The antibody Fv in this example covered a mixed surface of a DUF493 domain-containing protein from Bacteroidota. The surface ran from helices bearing phenylalanine, leucine and tyrosine, over the chain's C-terminal tail, to a set of strands and a basic loop. All structures and outcomes here are a structural model's predictions, plausible but untested by experiment.

Target sequence: MEQEEEKDFYDRLRKELAESTSWPSDYLFKFIVATDDNKIQTIHKIFDNSGAVIESRQSRKGKYTSISVTIHLADPDAVIEYYKQVSRIEGVISL

Starting design: VH: EVQLVQSGAEVKKPGASVKVSCKASGYIFLLSIVSWVRQAPGQRLEWMGYISAINGITKYNEKFTGRVTITRDTSASTAYMELSSLRSEDTAVYYCARQKNNEDSSTATIFDYWGQGTLVTVSS VL: DIQMTQSPSSLSASVGDRVTITCRASQDIGDALNWYQQKPGKAPKLLLYYATNLQSGVPSRFSGSGSGTDYTLTISSLQPEDFATYFCQQSNFITATFGGGTKVEIK

This is the structural model for those sequences.
Amino acid sequence: MEQEEEKDFYDRLRKELAESTSWPSDYLFKFIVATDDNKIQTIHKIFDNSGAVIESRQSRKGKYTSISVTIHLADPDAVIEYYKQVSRIEGVISL
Amino acid sequence: EVQLVQSGAEVKKPGASVKVSCKASGYIFLLSIVSWVRQAPGQRLEWMGYISAINGITKYNEKFTGRVTITRDTSASTAYMELSSLRSEDTAVYYCARQKNNEDSSTATIFDYWGQGTLVTVSS
Amino acid sequence: DIQMTQSPSSLSASVGDRVTITCRASQDIGDALNWYQQKPGKAPKLLLYYATNLQSGVPSRFSGSGSGTDYTLTISSLQPEDFATYFCQQSNFITATFGGGTKVEIK
């Protein structure tokens, strides 16, 4: 049941991504986490050797960190695979 | 083309709950963040919280913690806000708003499209 | 918590006037400030974001300036459709705080 809902979610996302832009394309991921060096490094490792440009910023008191990843991707499946990998990190807000 | 369509006005008694819906169209709801903002008569806009559609993570304004619940139904491209233990001072217009997607690394919370608003009146 | 103070709370102006509205934050907000227009009975409409960027479809008579704690919305030549209430809004990543508004009325 939950696996079917997750599959349906990504099937809908794939369709929307394919309709909204032509591929290959540059894609911008934006993530926000409560500041945690391990979570931040895990996000960096997910994008290792991808040719991505990664920028990070902290909120005023350093409570939150935003991570912006600009990357050239072949198709919607590549985008979805990165979202799936990041989704394993607890408390990551995807923009 | 971007639209956020909210459910209709509600009249509630003190102590009740209200759940307002916000149906999105014209953009990829699944990758968006939806905020809820209210405006009591003659008062400023007041941010209540948001939900990330992709993973359901929420953040609430501490003023409302314990009374507000924000949810979404990804198959219906709809966000919901439920406010419990209603009081007369909760009488307000409640808006949903989409966070703007910037092409740069900006992280500012920017509300580029708003629902039409839902009047919730709390009276005996 | 960041507090946003708008001034003036209201003003009267004529068509063609230059109108300036200010917004002060209680601390440096790094240009993370947006401006909205709201007409009676309607939802807010985004005018400017990140202090100076004009939202698509908004007339060029609207402009923003400022930095740090002090920000300004300017309407270079007021038009009849500009009589409304204007709100500033700061954000720091995931939260939002609105100013008290400035009502612009016809003189």

Residues are numbered sequentially along each chain, not by an antibody convention. Binder residues carry the prefix VH or VL, and unprefixed residues belong to the target. At the outset, VH CDR-H1 lay against the helices, CDR-H2 followed the tail, CDR-H3 met the strands around Lys30, and VL CDR-L3 sat by Ile32 and Tyr64. Each variant was made from, and compared with, the best design so far, called the incumbent.

VH L30K, in CDR-H1, was predicted to weaken binding greatly. The leucine had rested against Phe9, Arg12 and Leu13, whereas the lysine variant could not be placed on the target with confidence. A charge beside this largely nonpolar patch may have been costly in this background, but there were no reliable contacts to confirm it.

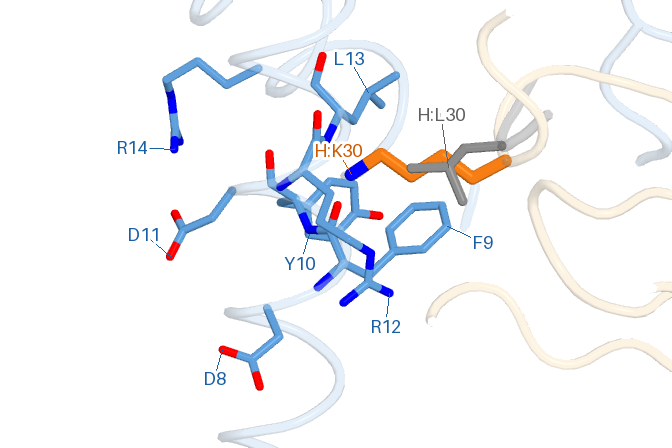
VH L30K near Phe9, Arg12 and Leu13, with the variant overlaid on the earlier complex, the old side chain in gray, the new in orange and target residues in blue. Only one of the repeated predictions is pictured each time, with dashes for its possible hydrogen bonds; a bond that most other predictions lack is treated as absent in the text.

VH I57N, in CDR-H2, left predicted binding about unchanged. Isoleucine had lain against Gly91 and Val92, while asparagine hydrogen-bonded to the Val92 backbone, apparently an even exchange. The starting design remained the incumbent.

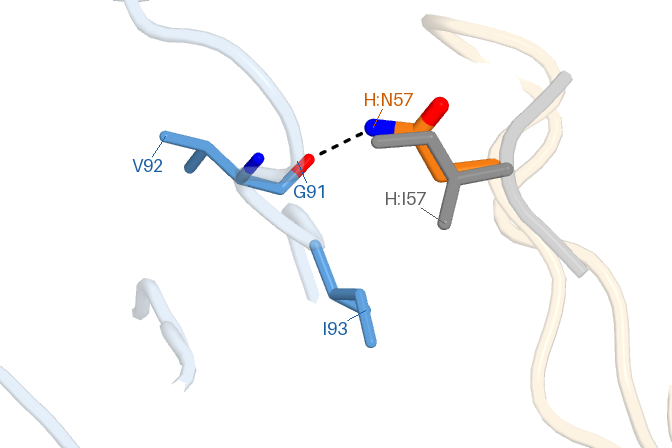
VH I57N beside Gly91, Val92 and Ile93.

VH A53I, also in CDR-H2, outperformed the starting design in silico and became the incumbent. Alanine and isoleucine both only grazed Phe9, so the contacts did not explain the gain. The larger, branched side chain may have steadied the binder's own loop.

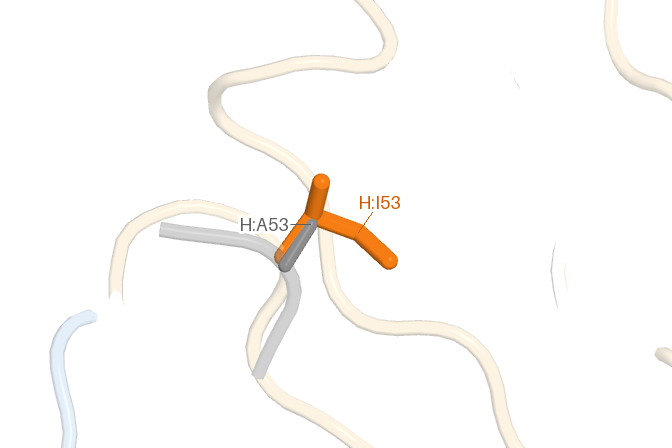
VH A53I, with no target residue close enough to draw.

The pair VH L30K/VL N92D was predicted to strengthen binding, and both mutations were carried forward. This time VH Lys30 lay against Phe9 and Leu13, presumably through its aliphatic stem, although Arg12 lost both its contact with this position and its hydrogen bond to VH Thr74. In CDR-L3, VL Asn92 had only brushed Arg60, whereas the aspartate settled against Ser59 and Arg60 and hydrogen-bonded to the Arg60 backbone. The gain could not be divided between the mutations, but the lysine was evidently tolerable in this setting.

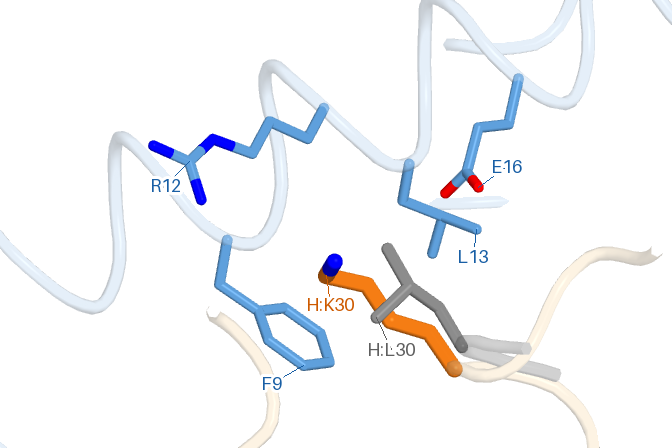
VH L30K beside Phe9, Arg12, Leu13 and Glu16.

VL F93Y, in CDR-L3, underperformed the incumbent by a wide margin in silico. The phenylalanine had nestled among Ile32, Arg57 to Ser59 and Tyr64 to Ser66. Tyrosine made hydrogen bonds to the backbone of Arg57 and Gln58 but lost Ile32 and Thr65, while VL Ile29 and VL Gln90 let go of Arg60. Accommodating the hydroxyl probably displaced a closely fitted ring.

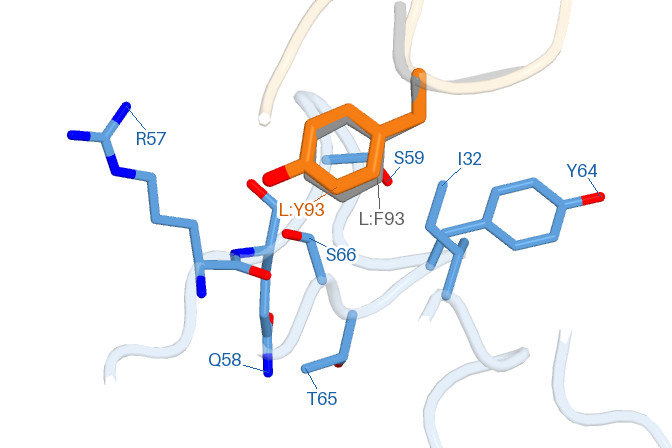
VL F93Y among Ile32, Arg57, Gln58, Ser59, Tyr64 and Ser66.

In CDR-H3, VH E103P/S106D was predicted to weaken binding. The proline, like the glutamate, touched the target only lightly. VH Asp106 formed a salt bridge with Arg57 and a backbone hydrogen bond to Ser66, but the backbone bonds from VH positions 104 and 106 to Lys30 disappeared, as did some VL contacts with Arg60. The new charge pair apparently did not repay these losses, which either mutation could have caused.

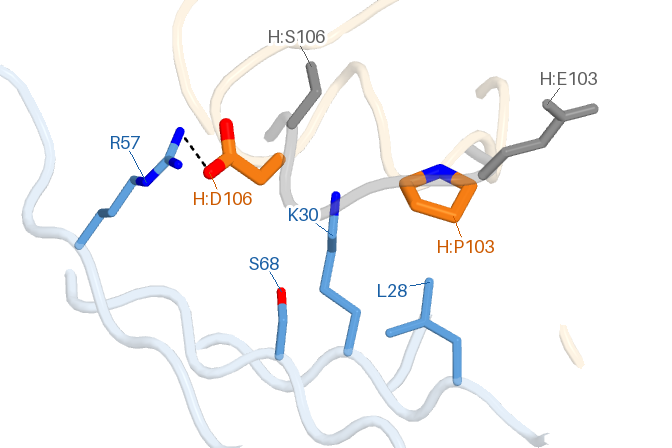
VH E103P/S106D near Leu28, Lys30, Arg57 and Ser68.

VH Q99M, at the base of CDR-H3, made no appreciable difference in silico and was not kept. Methionine leaned on Leu95, which glutamine had scarcely reached. The pairing was chemically suitable but perhaps added little, since VH Ile33 already contacted that leucine.

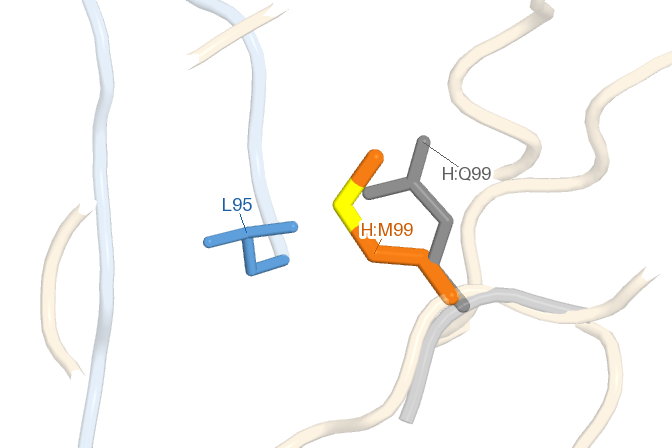
VH Q99M beside Leu95.

With VH S52R/S106Q, predicted binding weakened sharply. VH Ser52 in CDR-H2 had hydrogen-bonded to the Ser94 backbone, whereas arginine reached the backbones of Leu28 and Leu95 and lay along Leu95. VH Gln106 lost the serine's backbone bond to Lys30 and only skimmed Ser66 and Ser68. The Fv docked differently, suggesting that one or both longer side chains did not fit the original arrangement.

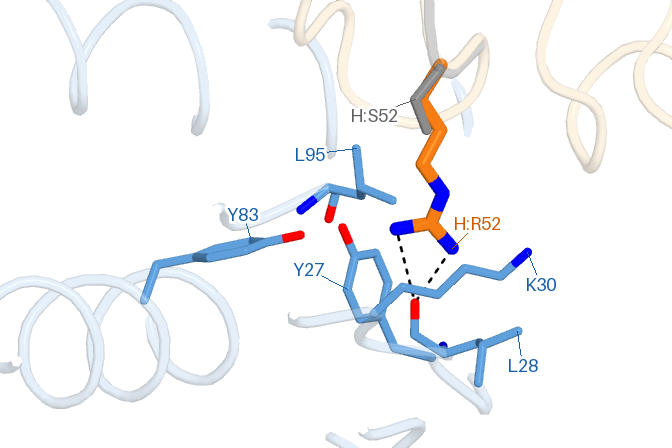
VH S52R near Tyr27, Leu28, Lys30, Tyr83 and Leu95, with the old binder overlaid on the new complex.

VH I33L/VL F93N also underperformed badly in silico. In CDR-H1, leucine preserved the isoleucine's contact with Leu95. VL Asn93 hydrogen-bonded to Ser59 but retained only Tyr64 from the ring's broad packing. CDR-H3 picked up contacts with Leu28, Ser59 and Ser66, yet VH Ser105 lost Glu55 and VL Ile29 lost Arg60. Removal of the ring was the likelier cause, though neither mutation was tested alone.

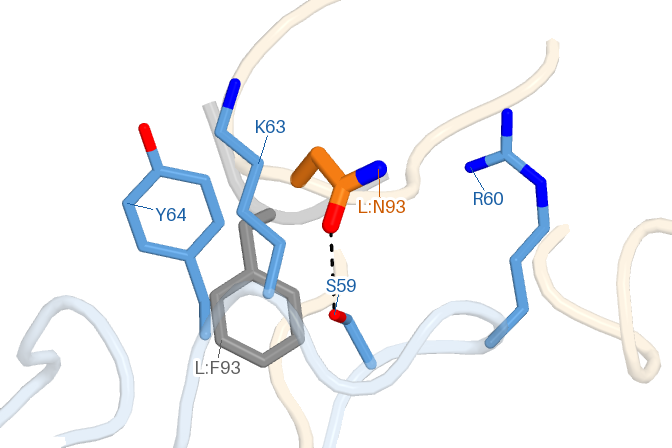
VL F93N near Ser59, Arg60, Lys63 and Tyr64, with the old binder overlaid on the new complex.

VH I57N, tried again on the current incumbent, was now predicted to strengthen binding and was adopted. In this background the isoleucine made only glancing contact with Gly91, Val92 and Ile93. Asparagine lay against Gly91 and again bonded to the Val92 backbone, while VH Ser52 gained contact with Ile93 and VH Thr107 with Ser66. Unlike in the starting design, the amide seemingly supplied its hydrogen bond with little packing to sacrifice.

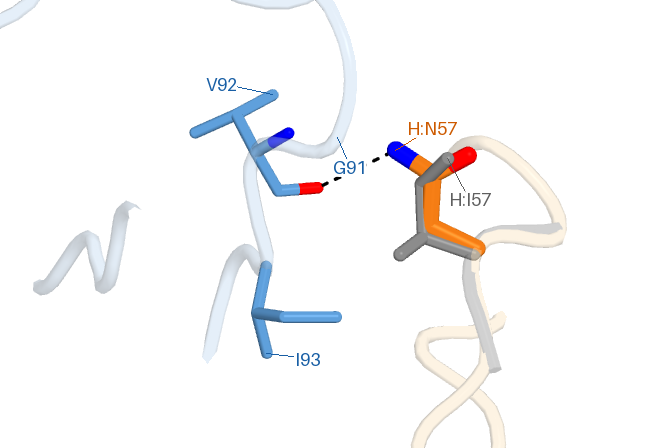
VH I57N beside Gly91, Val92 and Ile93.

VL I94V, in CDR-L3, performed on a par with the incumbent in silico and was set aside. The shorter side chain kept Tyr64 but no longer reached Ile32. VL Ile29 and VL Asp92 lost their hydrogen bonds to Arg60, while VH Lys59 gained packing against Tyr64, perhaps in compensation.

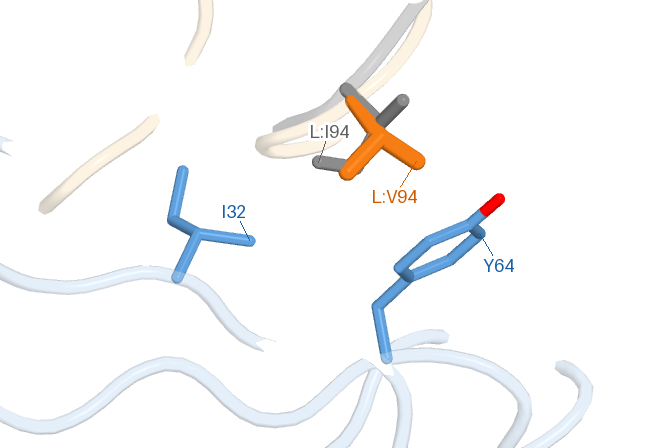
VL I94V beside Ile32 and Tyr64.

Predicted binding was likewise little altered by VH T107H in CDR-H3, and the threonine stayed. It had contacted Lys30 and Ser66, whereas histidine hydrogen-bonded to Ser66 and lay against Ser66 and Ser68. This polar stretch of strand seemed to accept either residue.

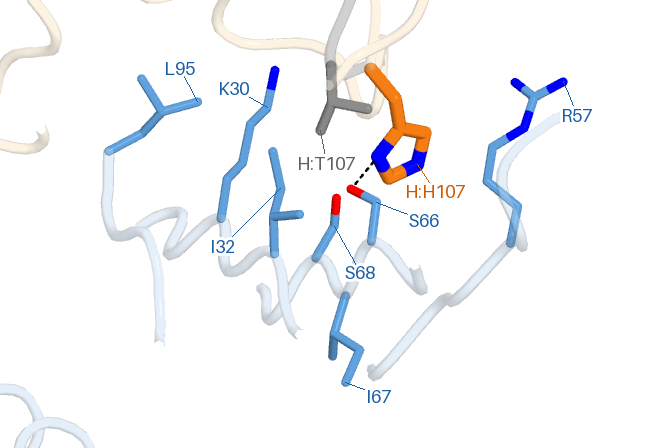
VH T107H near Lys30, Arg57, Ser66 and Ser68.

VL F93P was predicted to weaken binding severely. Of the phenylalanine's partners, proline retained only Tyr64. The Fv shifted, separating VH Asn57 from Gly91 and breaking the hydrogen bonds of VH Asp104 to Lys30 and VH Ser105 to Glu55. Such distant losses suggested that the aromatic ring helped position the whole binder, though proline may also have distorted CDR-L3.

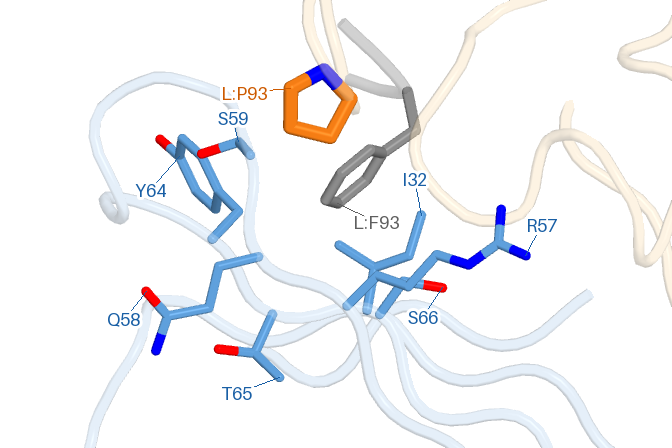
VL F93P among Ile32, Gln58, Ser59, Tyr64 and Ser66.

The reversion VL D92N underperformed markedly in silico. Aspartate had touched Ser59 and bonded to the Arg60 backbone, but asparagine made no lasting contact. The Fv moved, and VL Ile29 also lost its backbone bond to Arg60. Because the two side chains are nearly the same size, this pointed to the negative charge, which would suit a loop bearing Arg60 and Lys61. It also suggested that VL N92D had contributed to the earlier paired gain.

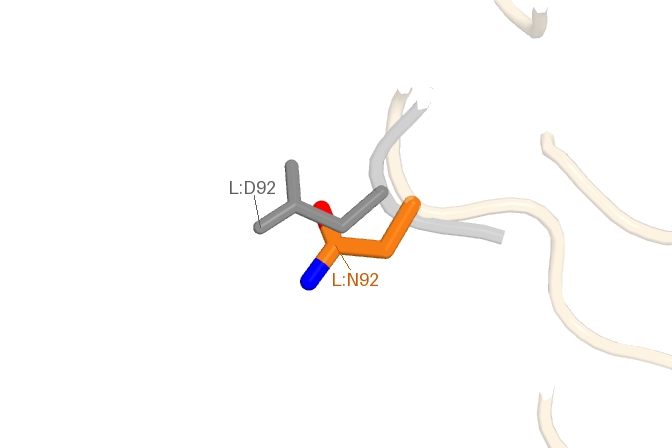
VL D92N, with the old binder overlaid on the new complex and no target residue close enough to draw.

VH T58S, in CDR-H2, neither strengthened nor weakened predicted binding noticeably and was not retained. Threonine had only brushed Ile93 and serine made no consistent contact, so little was at stake.

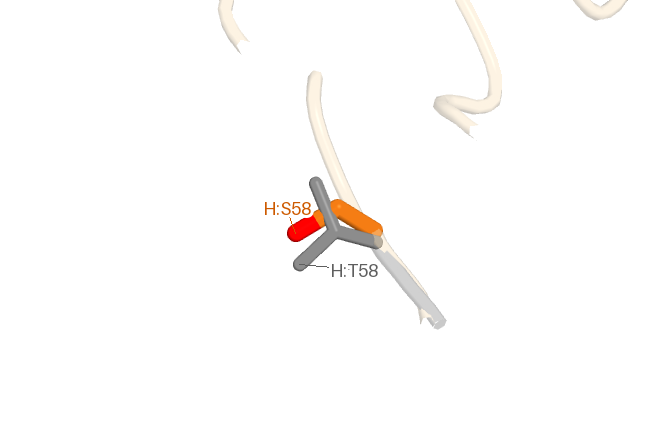
VH T58S, with no target residue close enough to draw.

For VH S52A/VL F93Y, the prediction was much weaker binding. Alanine gave up the serine's hydrogen bond to the Ser94 backbone and most of its contact with Ile93. Tyrosine again bonded to the Gln58 backbone and lost Ile32 and Thr65. Since VL F93Y alone had already been very damaging, the cost of the alanine remained unknown.

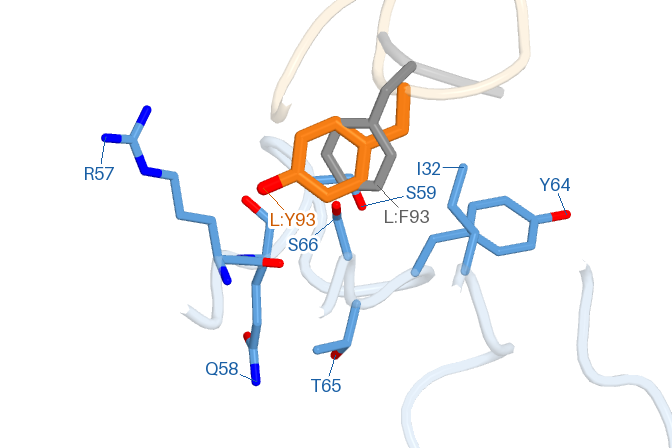
VL F93Y among Ile32, Arg57, Gln58, Ser59, Tyr64 and Ser66.

VH N101H, in CDR-H3, roughly matched the incumbent in silico and did not replace it. Histidine reached Lys30, where asparagine had lacked a stable partner, and the framework residues VH Arg72 and VH Tyr80 met Gln3 and Met1. These additional contacts brought no evident advantage.

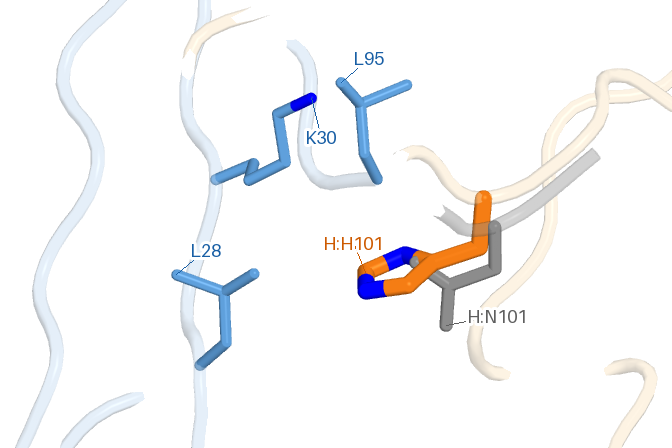
VH N101H near Leu28, Lys30 and Leu95.

The best design overall carried VH L30K/A53I/I57N and VL N92D. It far outperformed the starting design in silico, and its interface was modelled with confidence.

Final design: VH: EVQLVQSGAEVKKPGASVKVSCKASGYIFKLSIVSWVRQAPGQRLEWMGYISIINGNTKYNEKFTGRVTITRDTSASTAYMELSSLRSEDTAVYYCARQKNNEDSSTATIFDYWGQGTLVTVSS VL: DIQMTQSPSSLSASVGDRVTITCRASQDIGDALNWYQQKPGKAPKLLLYYATNLQSGVPSRFSGSGSGTDYTLTISSLQPEDFATYFCQQSDFITATFGGGTKVEIK

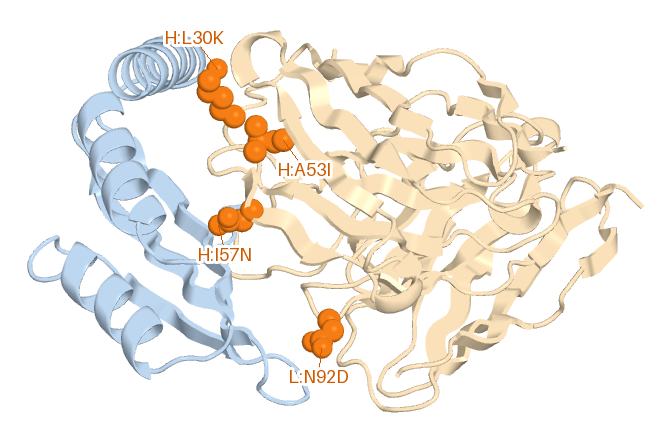
The whole final complex, with the target in pale blue, the binder in pale orange and side chains that differ from the start as orange spheres.

For this target, the predictions favored above all a phenylalanine at VL 93, fitted between Ile32 and the strands around Ser59 and Tyr64, and an aspartate at VL 92 beside Arg60. Along the tail, they favored compact polar residues bonding to backbone: VH Ser52 to Ser94, and VH Asn55 and VH Asn57 to Val92. The helical patch of Phe9, Leu13, Leu17 and Tyr83 stayed covered by the aliphatic VH Ile28, VH Leu31 and VH Ile54, although these were never varied. Isoleucine was preferred to alanine at VH 53, while lysine at VH 30 was acceptable only in the company of other mutations.

The predictions disfavored adding a hydroxyl to the VL 93 ring, removing that ring or neutralizing VL Asp92. Variants that disturbed the CDR-H3 backbone bonds to Lys30 also fared poorly, as did lengthening VH 52 and VH 106 together. Extra contacts from VH 99, VH 101 or VH 107 offered little, and new hydrogen bonds or salt bridges tended not to pay when they displaced an established fit.